# Walking a Nanobody Across the SCP2 Domain Surface

## The target and its site

The target is an SCP2 sterol-binding domain-containing protein from Streptomyces, and the sequence used here may be only one domain of it. Proteins of this family are known for binding lipids. Every structure and outcome below is a computational prediction, and none comes from an assay.

Target sequence: MQTIEQAVHRWDAESVTAAPDPFEPAFAADAVAQTFEVMVPARRGWKPAPAGTGERYRFRRTDGPESWTVEFTGDEVRLEPGGTGPVAVEAAGTASDLTLFLWQRLPATGLEVTGDPALLDHWFTLVPPA

The site is mostly helical. The target's F27, V38, M39, W46 and W103 offer greasy or aromatic surface, while its E24, D30 and E37 bring negative charge. R43 is the basic exception, and Q34 is polar and uncharged. A binder therefore has to cover oily patches and answer acidic ones at once.

The binder is a nanobody, a single domain that reaches its target mainly through three loops, CDR1 to CDR3. Residues are numbered sequentially along each chain.

Starting binder: EVQLQASGGGLVQAGGSLRLSCAASRSLKSFFGMGWYRQAPGKQRELVASISGRGSTDYPDSVKGRFAISRDNAENTVYLQMNSLKPEDTAVYYCNTIDFFLQEFWGQGTQVTVSS

Backbone model:
Amino acid sequence: MQTIEQAVHRWDAESVTAAPDPFEPAFAADAVAQTFEVMVPARRGWKPAPAGTGERYRFRRTDGPESWTVEFTGDEVRLEPGGTGPVAVEAAGTASDLTLFLWQRLPATGLEVTGDPALLDHWFTLVPPA
Amino acid sequence: EVQLQASGGGLVQAGGSLRLSCAASRSLKSFFGMGWYRQAPGKQRELVASISGRGSTDYPDSVKGRFAISRDNAENTVYLQMNSLKPEDTAVYYCNTIDFFLQEFWGQGTQVTVSS
């Protein structure tokens, strides 16, 4: 819906630039984990989403030790805590910035992205916004 | 629909204590976490405590060591224990939450007044 996006003026070309308020670090790290564990499967079950073709993402926290690797294969979403091995794209930022990105309050340009940035944009096709 | 019922406010002397409650109409496991905010007249609303779904807590420096957030999953209730209260803690206190569809819900405020 439009209310969350209207609160983030930076994404509107006519608006004064405003950064979203950060989440506290411990809450944010837990929110990233809960996004992958609960929100991703719930959203893929509620809305049409394409079957995964092996898309493999890494999200790396820069203000703490956590990373998350998420792989989409068919209807399955596999979360590998700390996961290793090759990925098509990695997005790195503070736990707060990762949460804000996953919740569509921070664009990908707010993260440090390596690999295929088009695949990072594809995340929201695989995990449709509510 | 989520309903949050905040209660426990009142008038207390400086140095005293109060415990606020926020009862949710749904399991606390339905949320990313719960937060307590306060707003004094003419001031911006500010976070004073948060607790994640995994139990991690955060506090700003202004209340750290004096306020403690906790939860009771069986009662779907989050508490804010406020100790060593100061007149600058006078405000309306609100609880809020965010569900896994990123919808925010706010309780009605409960007034806390700390007299000197």
């Amino acid at each position: 819906m439009q209310t969350i996006e209207q609160a983030v003026h930076r994404w509107d070309a006519e608006s004064v630039t405003a950064a979203p308020d950060p989440f506290e670090p411990a809450f944010a790290a837990d929110a990233v984990a809960q996004t992958f564990e609960v929100m991703v499967p719930a959203r893929r079950g509620w809305k049409p989403a394409p079957a995964g073709t092996g898309e493999r993402y890494r999200f790396r926290r820069t203000d703490g030790p956590e990373s998350w690797t998420v792989e989409f294969t068919g209807d399955e979403v596999r979360l590998e805590p700390g996961g290793t091995g090759p990925v098509a794209v990695e997005a790195a930022g503070t736990a707060s910035d990762l949460t804000l990105f996953l919740w569509q309050r921070l664009p990908a340009t707010g993260l440090e992205v390596t690999g295929d940035p088009a695949l990072l944009d594809h995340w929201f096709t695989l995990v449709p916004p509510a | 629909e989520v309903q949050l019922q905040a209660s426990g406010g009142g008038l207390v002397q400086a140095g005293g204590s109060l415990r606020l409650s926020c009862a949710a109409s749904r399991s606390l496991k339905s949320f990313f976490g719960m937060g307590w905010y306060r707003q004094a007249p003419g001031k911006q609303r500010e976070l004073v405590a948060s607790i994640s779904g995994r139990g991690s807590t955060d506090y700003p420096d202004s209340v750290k060591g004096r306020f403690a957030i906790s939860r009771d999953n069986a009662e779907n209730t989050v508490y804010l224990q406020m100790n060593s209260l100061k007149p600058e803690d006078t405000a309306v206190y609100y609880c809020n939450t965010i569900d896994f569809f990123l919808q925010e819900f706010w309780g009605q405020g409960t007034q806390v007044t700390v007299s000197s």

In the starting model, the binder's F32 (CDR1) lies against the target's A31, Q34, T35, M39 and W103. In CDR2, S52 and S56 hydrogen-bond to D30, R54 forms a salt bridge with E37, and D58 sits close to E24, acid beside acid. In CDR3, I98 and L102 meet W103, F100 touches V38, and F101 reaches W46 and A130. This design is the first running best.

## Position 58 and its neighbors

The first mutant carries F31L and D58E. Provided both mutations are present, the binder's hold on the target is predicted to loosen, so the starting design stays the running best. D58 contacts E24 and A26, and its side chain hydrogen-bonds to the backbone of F27. E58 keeps only the contact with E24. A likely reason is that E58 is still an acid facing an acid, now without that hydrogen bond. L31, like F31, makes only slight contact with Q34.

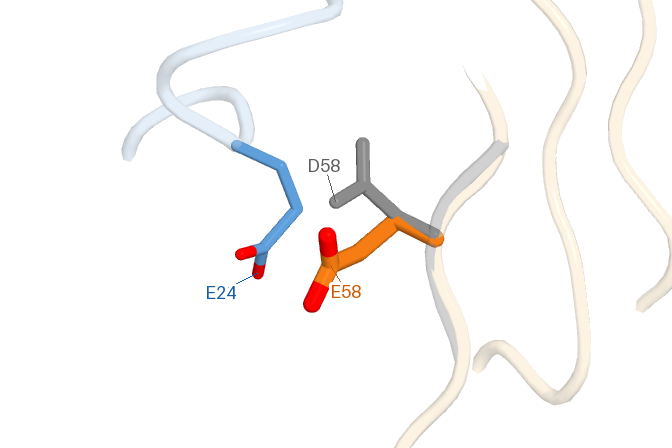
D58E beside the target's E24, with the old side chain in gray, the new one in orange and the target in blue. Each close-up shows one of several predicted models, with close polar atoms joined by dashes; only those that persist from model to model count as bonds in the text.

The next mutant combines D58K and L102F. The pair is likely a large setback by prediction, and the running best is unchanged. K58 does gain a salt bridge with E24, but the hydrogen bond to F27 is gone. F102 keeps W103, loses M39, and turns to W11, F23 and R105, while F32 loses T35 and M39. Perhaps the larger ring at 102 disturbs the packing around it, though the two mutations can't be separated.

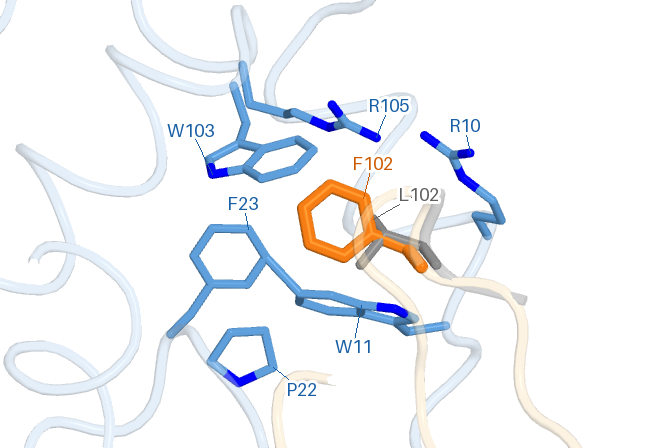
L102F among the target's W11, F23, W103 and R105, with the old binder laid onto the new pose.

Now come F32V, G33L, S52W and D58Y together. It seems that this set, when placed in the running best, is strongly unfavorable to predicted binding, and it is not kept. The model finds no binding position it trusts, so the new contacts can't be read. What is at stake is clearer: F32 touches five target residues, and S52 meets F27 and D30. One plausible factor is that V32 is too small to cover what F32 covered.

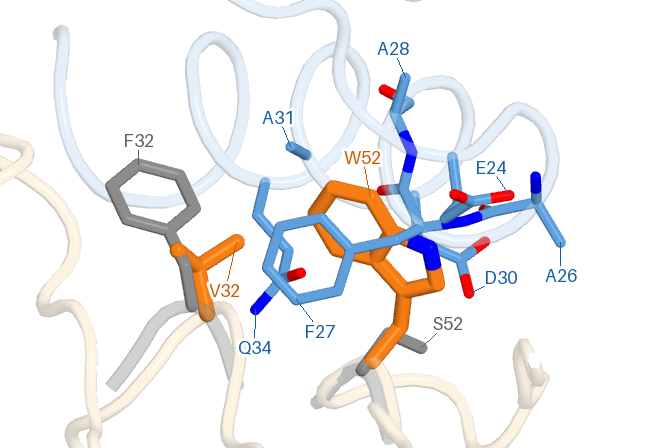
F32V and S52W near the target's F27, D30, A31 and Q34, with the mutant laid onto the earlier pose.

## The CDR3 loop

The next mutant takes G33S, I98V, F100V and L102F. Provided these four are present, the binder's hold is predicted to loosen greatly, and the running best stands. Again the predicted complex is too uncertain to interpret. Three of the mutations fall in CDR3, where I98 and L102 meet W103 and F100 meets V38. The extra bulk of F102 is one suspect, but nothing here isolates it.

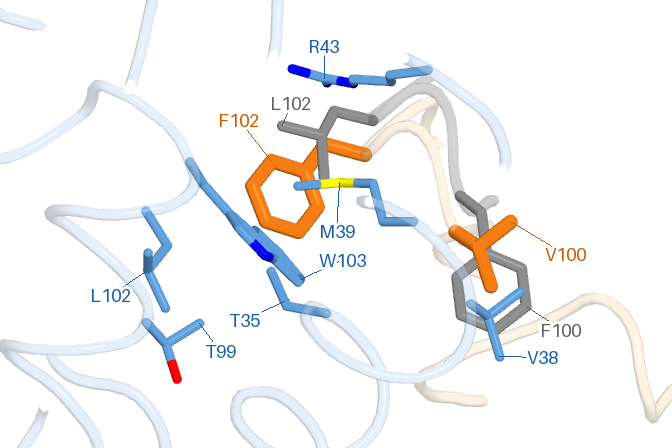
F100V and L102F near the target's V38, M39 and W103, with the mutant laid onto the earlier pose.

L102M comes alone. It is likely a large setback, on the model's reckoning, and L102 stays. Because nothing else changes, the loss belongs to this mutation. L102 rests on M39 and W103, and methionine is also hydrophobic and of similar size, so the known contacts don't explain so steep a loss. With M102, the model no longer settles on a reliable arrangement.

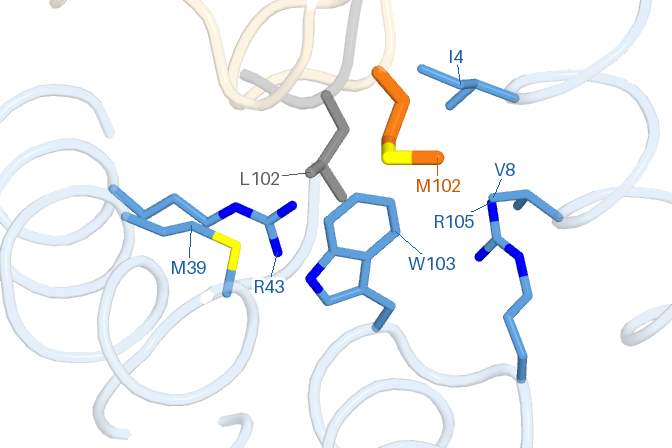
L102M in the neighborhood of the target's M39, W103 and R105.

F31L returns, this time with F100I. It seems that the pair, when placed in the running best, is unfavorable to predicted binding, and it is set aside. The contacts alone would suggest otherwise. I100 keeps V38, adds M39 and makes a backbone hydrogen bond to R43; the backbone of L31 bonds to Q34; and R54 gains a salt bridge with D30. Against that, D58 loses its hydrogen bond to F27's backbone. Whether that loss outweighs the gains can't be told.

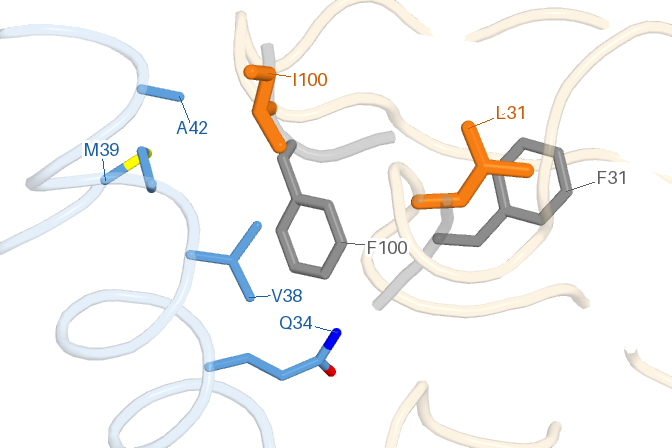
F100I and F31L beside the target's Q34, V38, M39 and A42.

The next mutant joins I51V, S56I, I98L and F100Y. Provided all four are present, the binder's hold is predicted to loosen greatly, and the running best remains. Y100 does well on paper, touching V38, M39 and A42 and adding a backbone hydrogen bond to R43. Elsewhere, L98 leaves W103, D58 loses both E24 and its bond to F27, and I56 gives up S56's hydrogen bond to D30. An oily side chain against the charged D30 may be part of the cost.

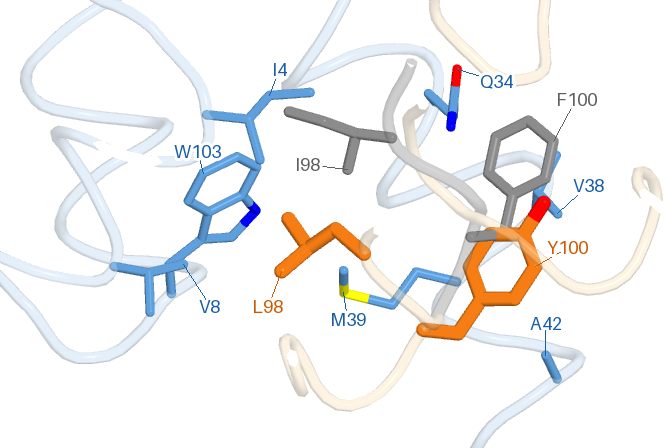
F100Y and I98L near the target's I4, V38, M39 and W103.

## CDR2 together with the tip of CDR3

Here S52V, G53N, D58Q and F101W arrive together. The set is likely an improvement, by prediction, and becomes the new running best. V52 keeps F27 but gives up D30. N53 contacts Q34 and bonds to it through its backbone. Q58 touches F23, E24 and F27, and its side chain hydrogen-bonds to E24's backbone. W101 keeps W46 and A130 and adds A42 and R43. There are costs, since I98 loses W103 and F32 loses T35. A reasonable inference is that neutral Q58 relieves the charge clash with E24, but the four mutations share the credit.

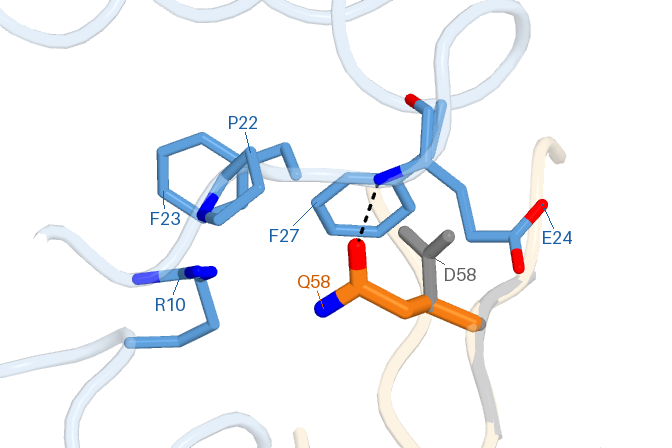
D58Q near the target's F23, E24 and F27, with the old binder laid onto the new pose.

R54Y and F100V are tried next. It seems that the pair, when placed in the running best, is strongly unfavorable to predicted binding, and it is dropped. R54 now forms salt bridges with both D30 and E37 and lies against A33 and Q34. The mutant gives no dependable picture of the interface. Tyrosine has no positive charge to offer two acids, which probably matters, although F100V is changed as well.

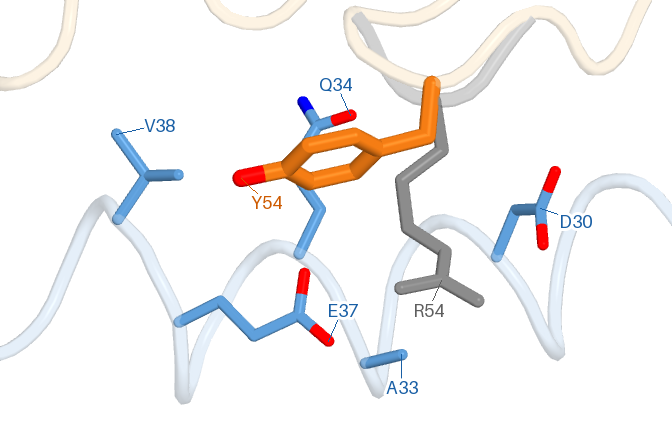
R54Y near the target's D30, Q34 and E37, with the mutant laid onto the earlier pose.

S56G and F100N follow. Provided both are present, the binder's hold is predicted to tighten, and this mutant becomes the running best. G56 loses the side-chain hydrogen bonds of S56 but keeps a backbone bond to D30. N100 lets go of V38, yet holds M39, A42 and the backbone bond to R43. Nearby, F32 regains T35 and V52 regains D30. Those regained contacts may help, but they don't show which mutation matters more.

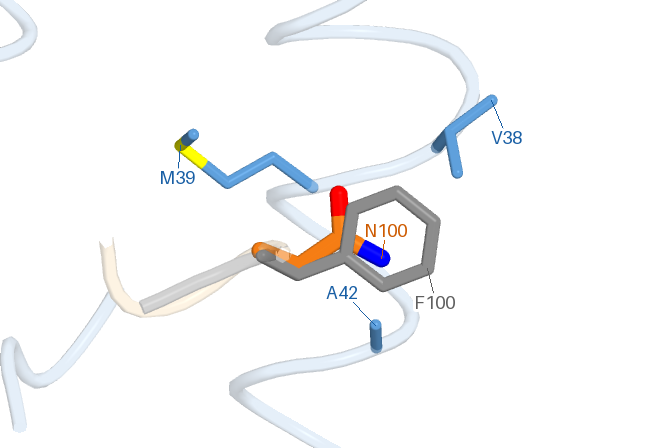
F100N beside the target's V38, M39 and A42.

## Position 98 and the charged part of CDR2

I98Y is a single mutation. It is likely an improvement, as modelled, and it joins the running best. In the current design I98 has no lasting contact with the target, whereas Y98 packs against W103. An aromatic side chain meeting an aromatic target residue is the simplest explanation, and here the credit is Y98's alone.

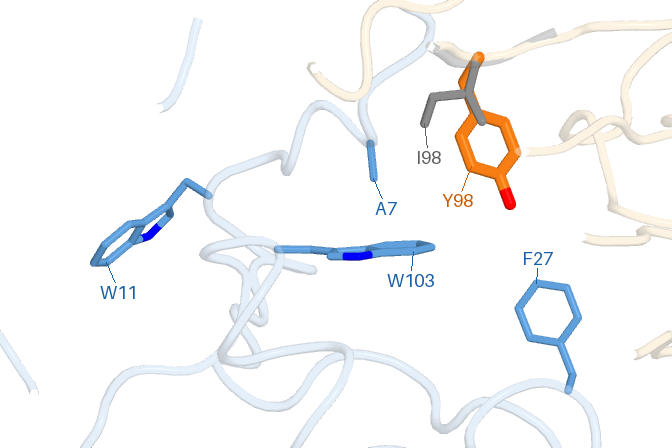
I98Y near the target's W11, F27 and W103.

S50Y and R54I come as a pair. It seems that they are, when placed in the running best, strongly unfavorable to predicted binding, and neither is carried forward. S50 only grazes F27, while R54 still bridges D30 and E37. The model offers no firm placement for the mutant. As with R54Y, the missing positive charge is a natural suspect, though S50Y could contribute.

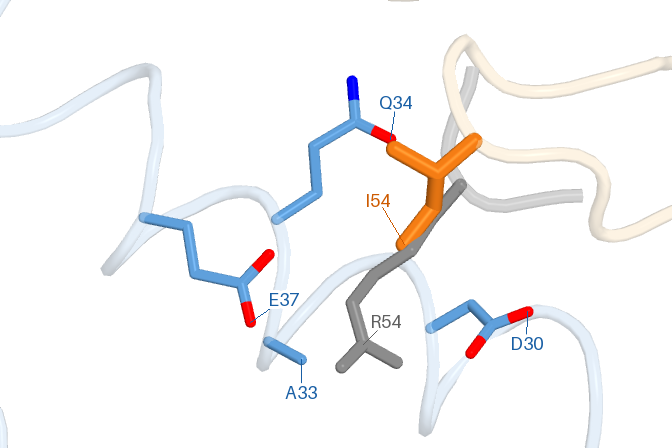
R54I near the target's D30, A33, Q34 and E37, with the mutant laid onto the earlier pose.

## CDR2 and CDR3 revisited

The next mutant makes V52S, Q58D, Y98I and W101F, which puts four positions back to their starting residues. Provided all four are present, the binder's hold is predicted to loosen greatly, and the running best is kept. V52 was touching F27 and D30, Q58 was bonded to E24's backbone, Y98 was on W103, and W101 spanned A42, R43, W46 and A130. No trustworthy pose replaces them. D58 would again bring a negative charge toward E24, one likely cost among several.

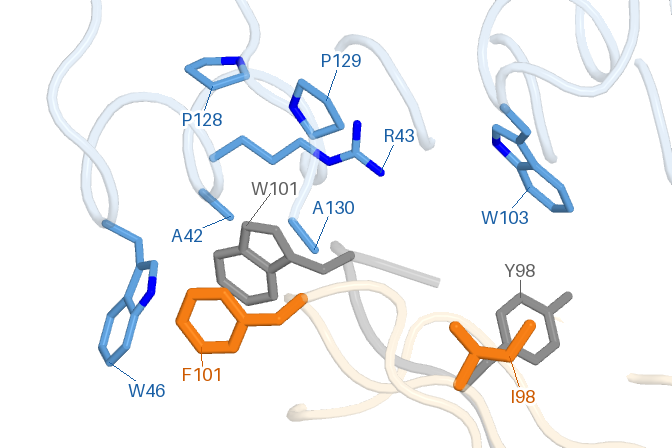
W101F and Y98I near the target's R43, W46, W103 and A130, with the mutant laid onto the earlier pose.

V52A stands alone. It is likely a large setback in the model's view, and V52 stays. Valine covers F27 and touches D30; alanine is smaller and has less surface to offer, which is the probable reason. With A52, the predicted interface can no longer be relied on. This time no other mutation shares the blame.

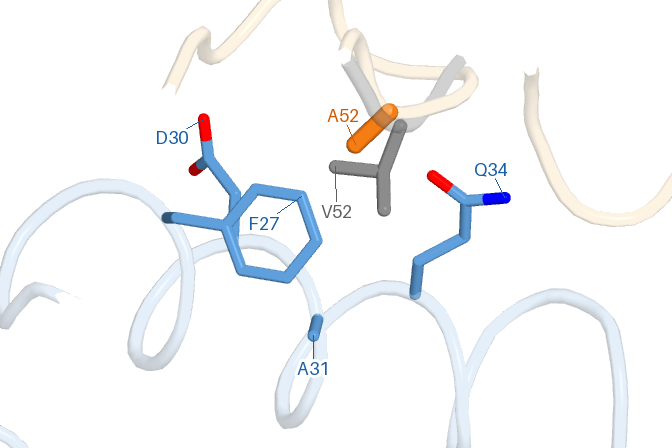
V52A near the target's F27, D30 and Q34, with the mutant laid onto the earlier pose.

I51L, T57R, Y59K and N100D are made together. It seems that the set, when placed in the running best, is strongly unfavorable to predicted binding, and it is rejected. I51, T57 and Y59 have only marginal contact with F27 or E24, whereas N100 sits on M39 and A42. D100 would place a charge beside those two hydrophobic residues, a possible reason, but the model yields no clear interface to check it against.

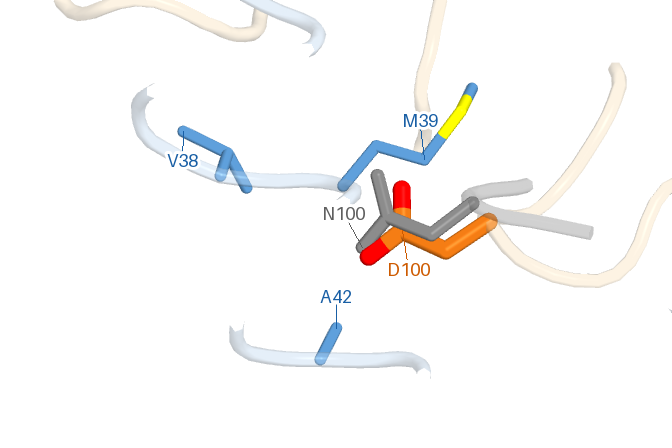
N100D beside the target's V38, M39 and A42, with the mutant laid onto the earlier pose.

Y59H and N100T come next. Provided both are present, the binder's hold is predicted to loosen, and the running best stands. T100 keeps every contact N100 had, including the backbone bond to R43, and H59 stays as marginal as Y59. The shifts are elsewhere: F32 loses A31, and W101 trades A42 for K47 and P129. These contacts don't really explain the loss.

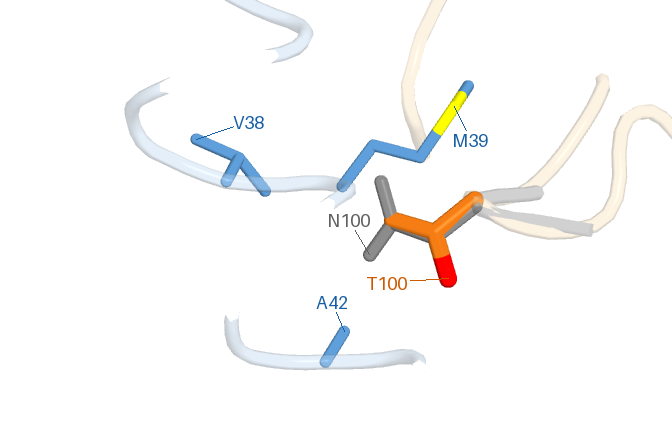
N100T beside the target's V38, M39 and A42.

The next mutant has N53Y, G55V, Y59F and L102I. The set is likely a large setback, by prediction, and is not kept. N53 bonds to Q34 through its backbone, G55 lies near D30, and L102 holds M39 and W103. The mutant's pose is too doubtful to describe. Added bulk at 53 and 55 may crowd the helix, but L102I is an equally fair suspect.

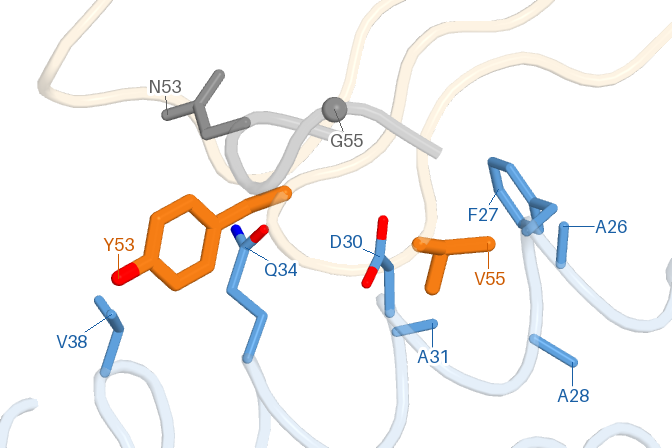
N53Y and G55V near the target's F27, D30 and Q34, with the mutant laid onto the earlier pose.

Finally, F32W, N53H, G56T and L102K are combined. It seems that they are, when placed in the running best, strongly unfavorable to predicted binding, so the running best survives. F32 touches five target residues and its backbone bonds to Q34, while L102 covers M39 and W103. K102 would bring a charge to that oily surface, a likely problem, though no readable pose confirms it.

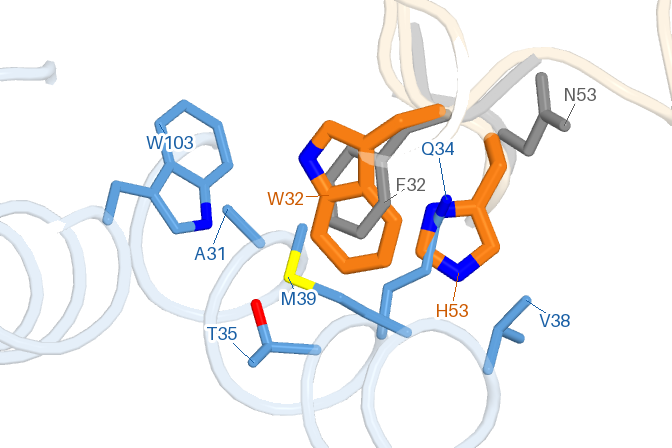
F32W and N53H near the target's Q34, M39 and W103, with the mutant laid onto the earlier pose.

## What this target wants from a binder

The overall best is the mutant that added I98Y. It differs from the start by S52V, G53N, S56G, D58Q, I98Y, F100N and F101W, and it is predicted to bind far better than the start.

Final binder: EVQLQASGGGLVQAGGSLRLSCAASRSLKSFFGMGWYRQAPGKQRELVASIVNRGGTQYPDSVKGRFAISRDNAENTVYLQMNSLKPEDTAVYYCNTYDNWLQEFWGQGTQVTVSS

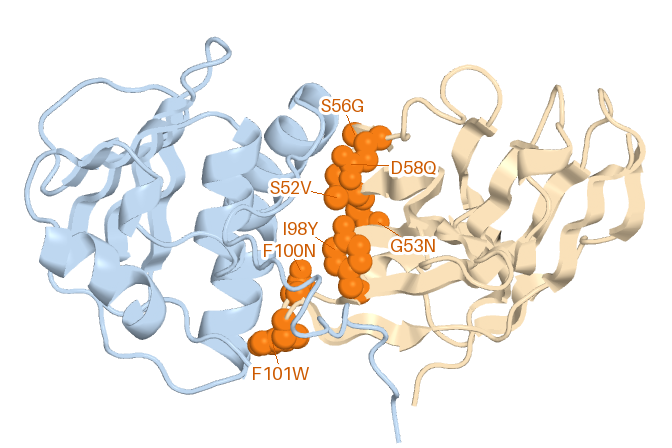
The whole final complex, with the target in pale blue, the binder in pale orange and the changed side chains as orange spheres.

The predictions favor an oily and aromatic core. The binder's Y98 and L102 meet the target's W103, and F32 spans from A31 to W103. The evidence is cleanest for Y98, which improved the design alone, and for L102, where even methionine alone was costly. At 32, both a smaller valine and a larger tryptophan appeared only in losing groups, so phenylalanine is the safer choice rather than a proven one. W101 reaches R43, W46 and A130, but its gain came in company.

In CDR2, V52 should stay: trimming it to alanine was enough to spoil the prediction. R54 answers D30 and E37, and both uncharged replacements sat in losing pairs, so a positive charge is favored there. At 58, a neutral polar residue such as glutamine looks best beside E24. Acids did poorly, and lysine did too despite its salt bridge, though always with other changes alongside. The framework's K64 also forms a salt bridge with E24 in the final model.

Positions 53, 56 and 100 contribute backbone hydrogen bonds to Q34, D30 and R43. Asparagine, glycine and asparagine serve there in the best design, but keeping the backbone bond isn't enough, as N100T with Y59H shows.

What the predictions advise against is disturbing L102, shrinking V52, giving up the charge of R54, or setting an acid at 58 against E24. Where mutations came in groups, these remain leanings, best tested one change at a time.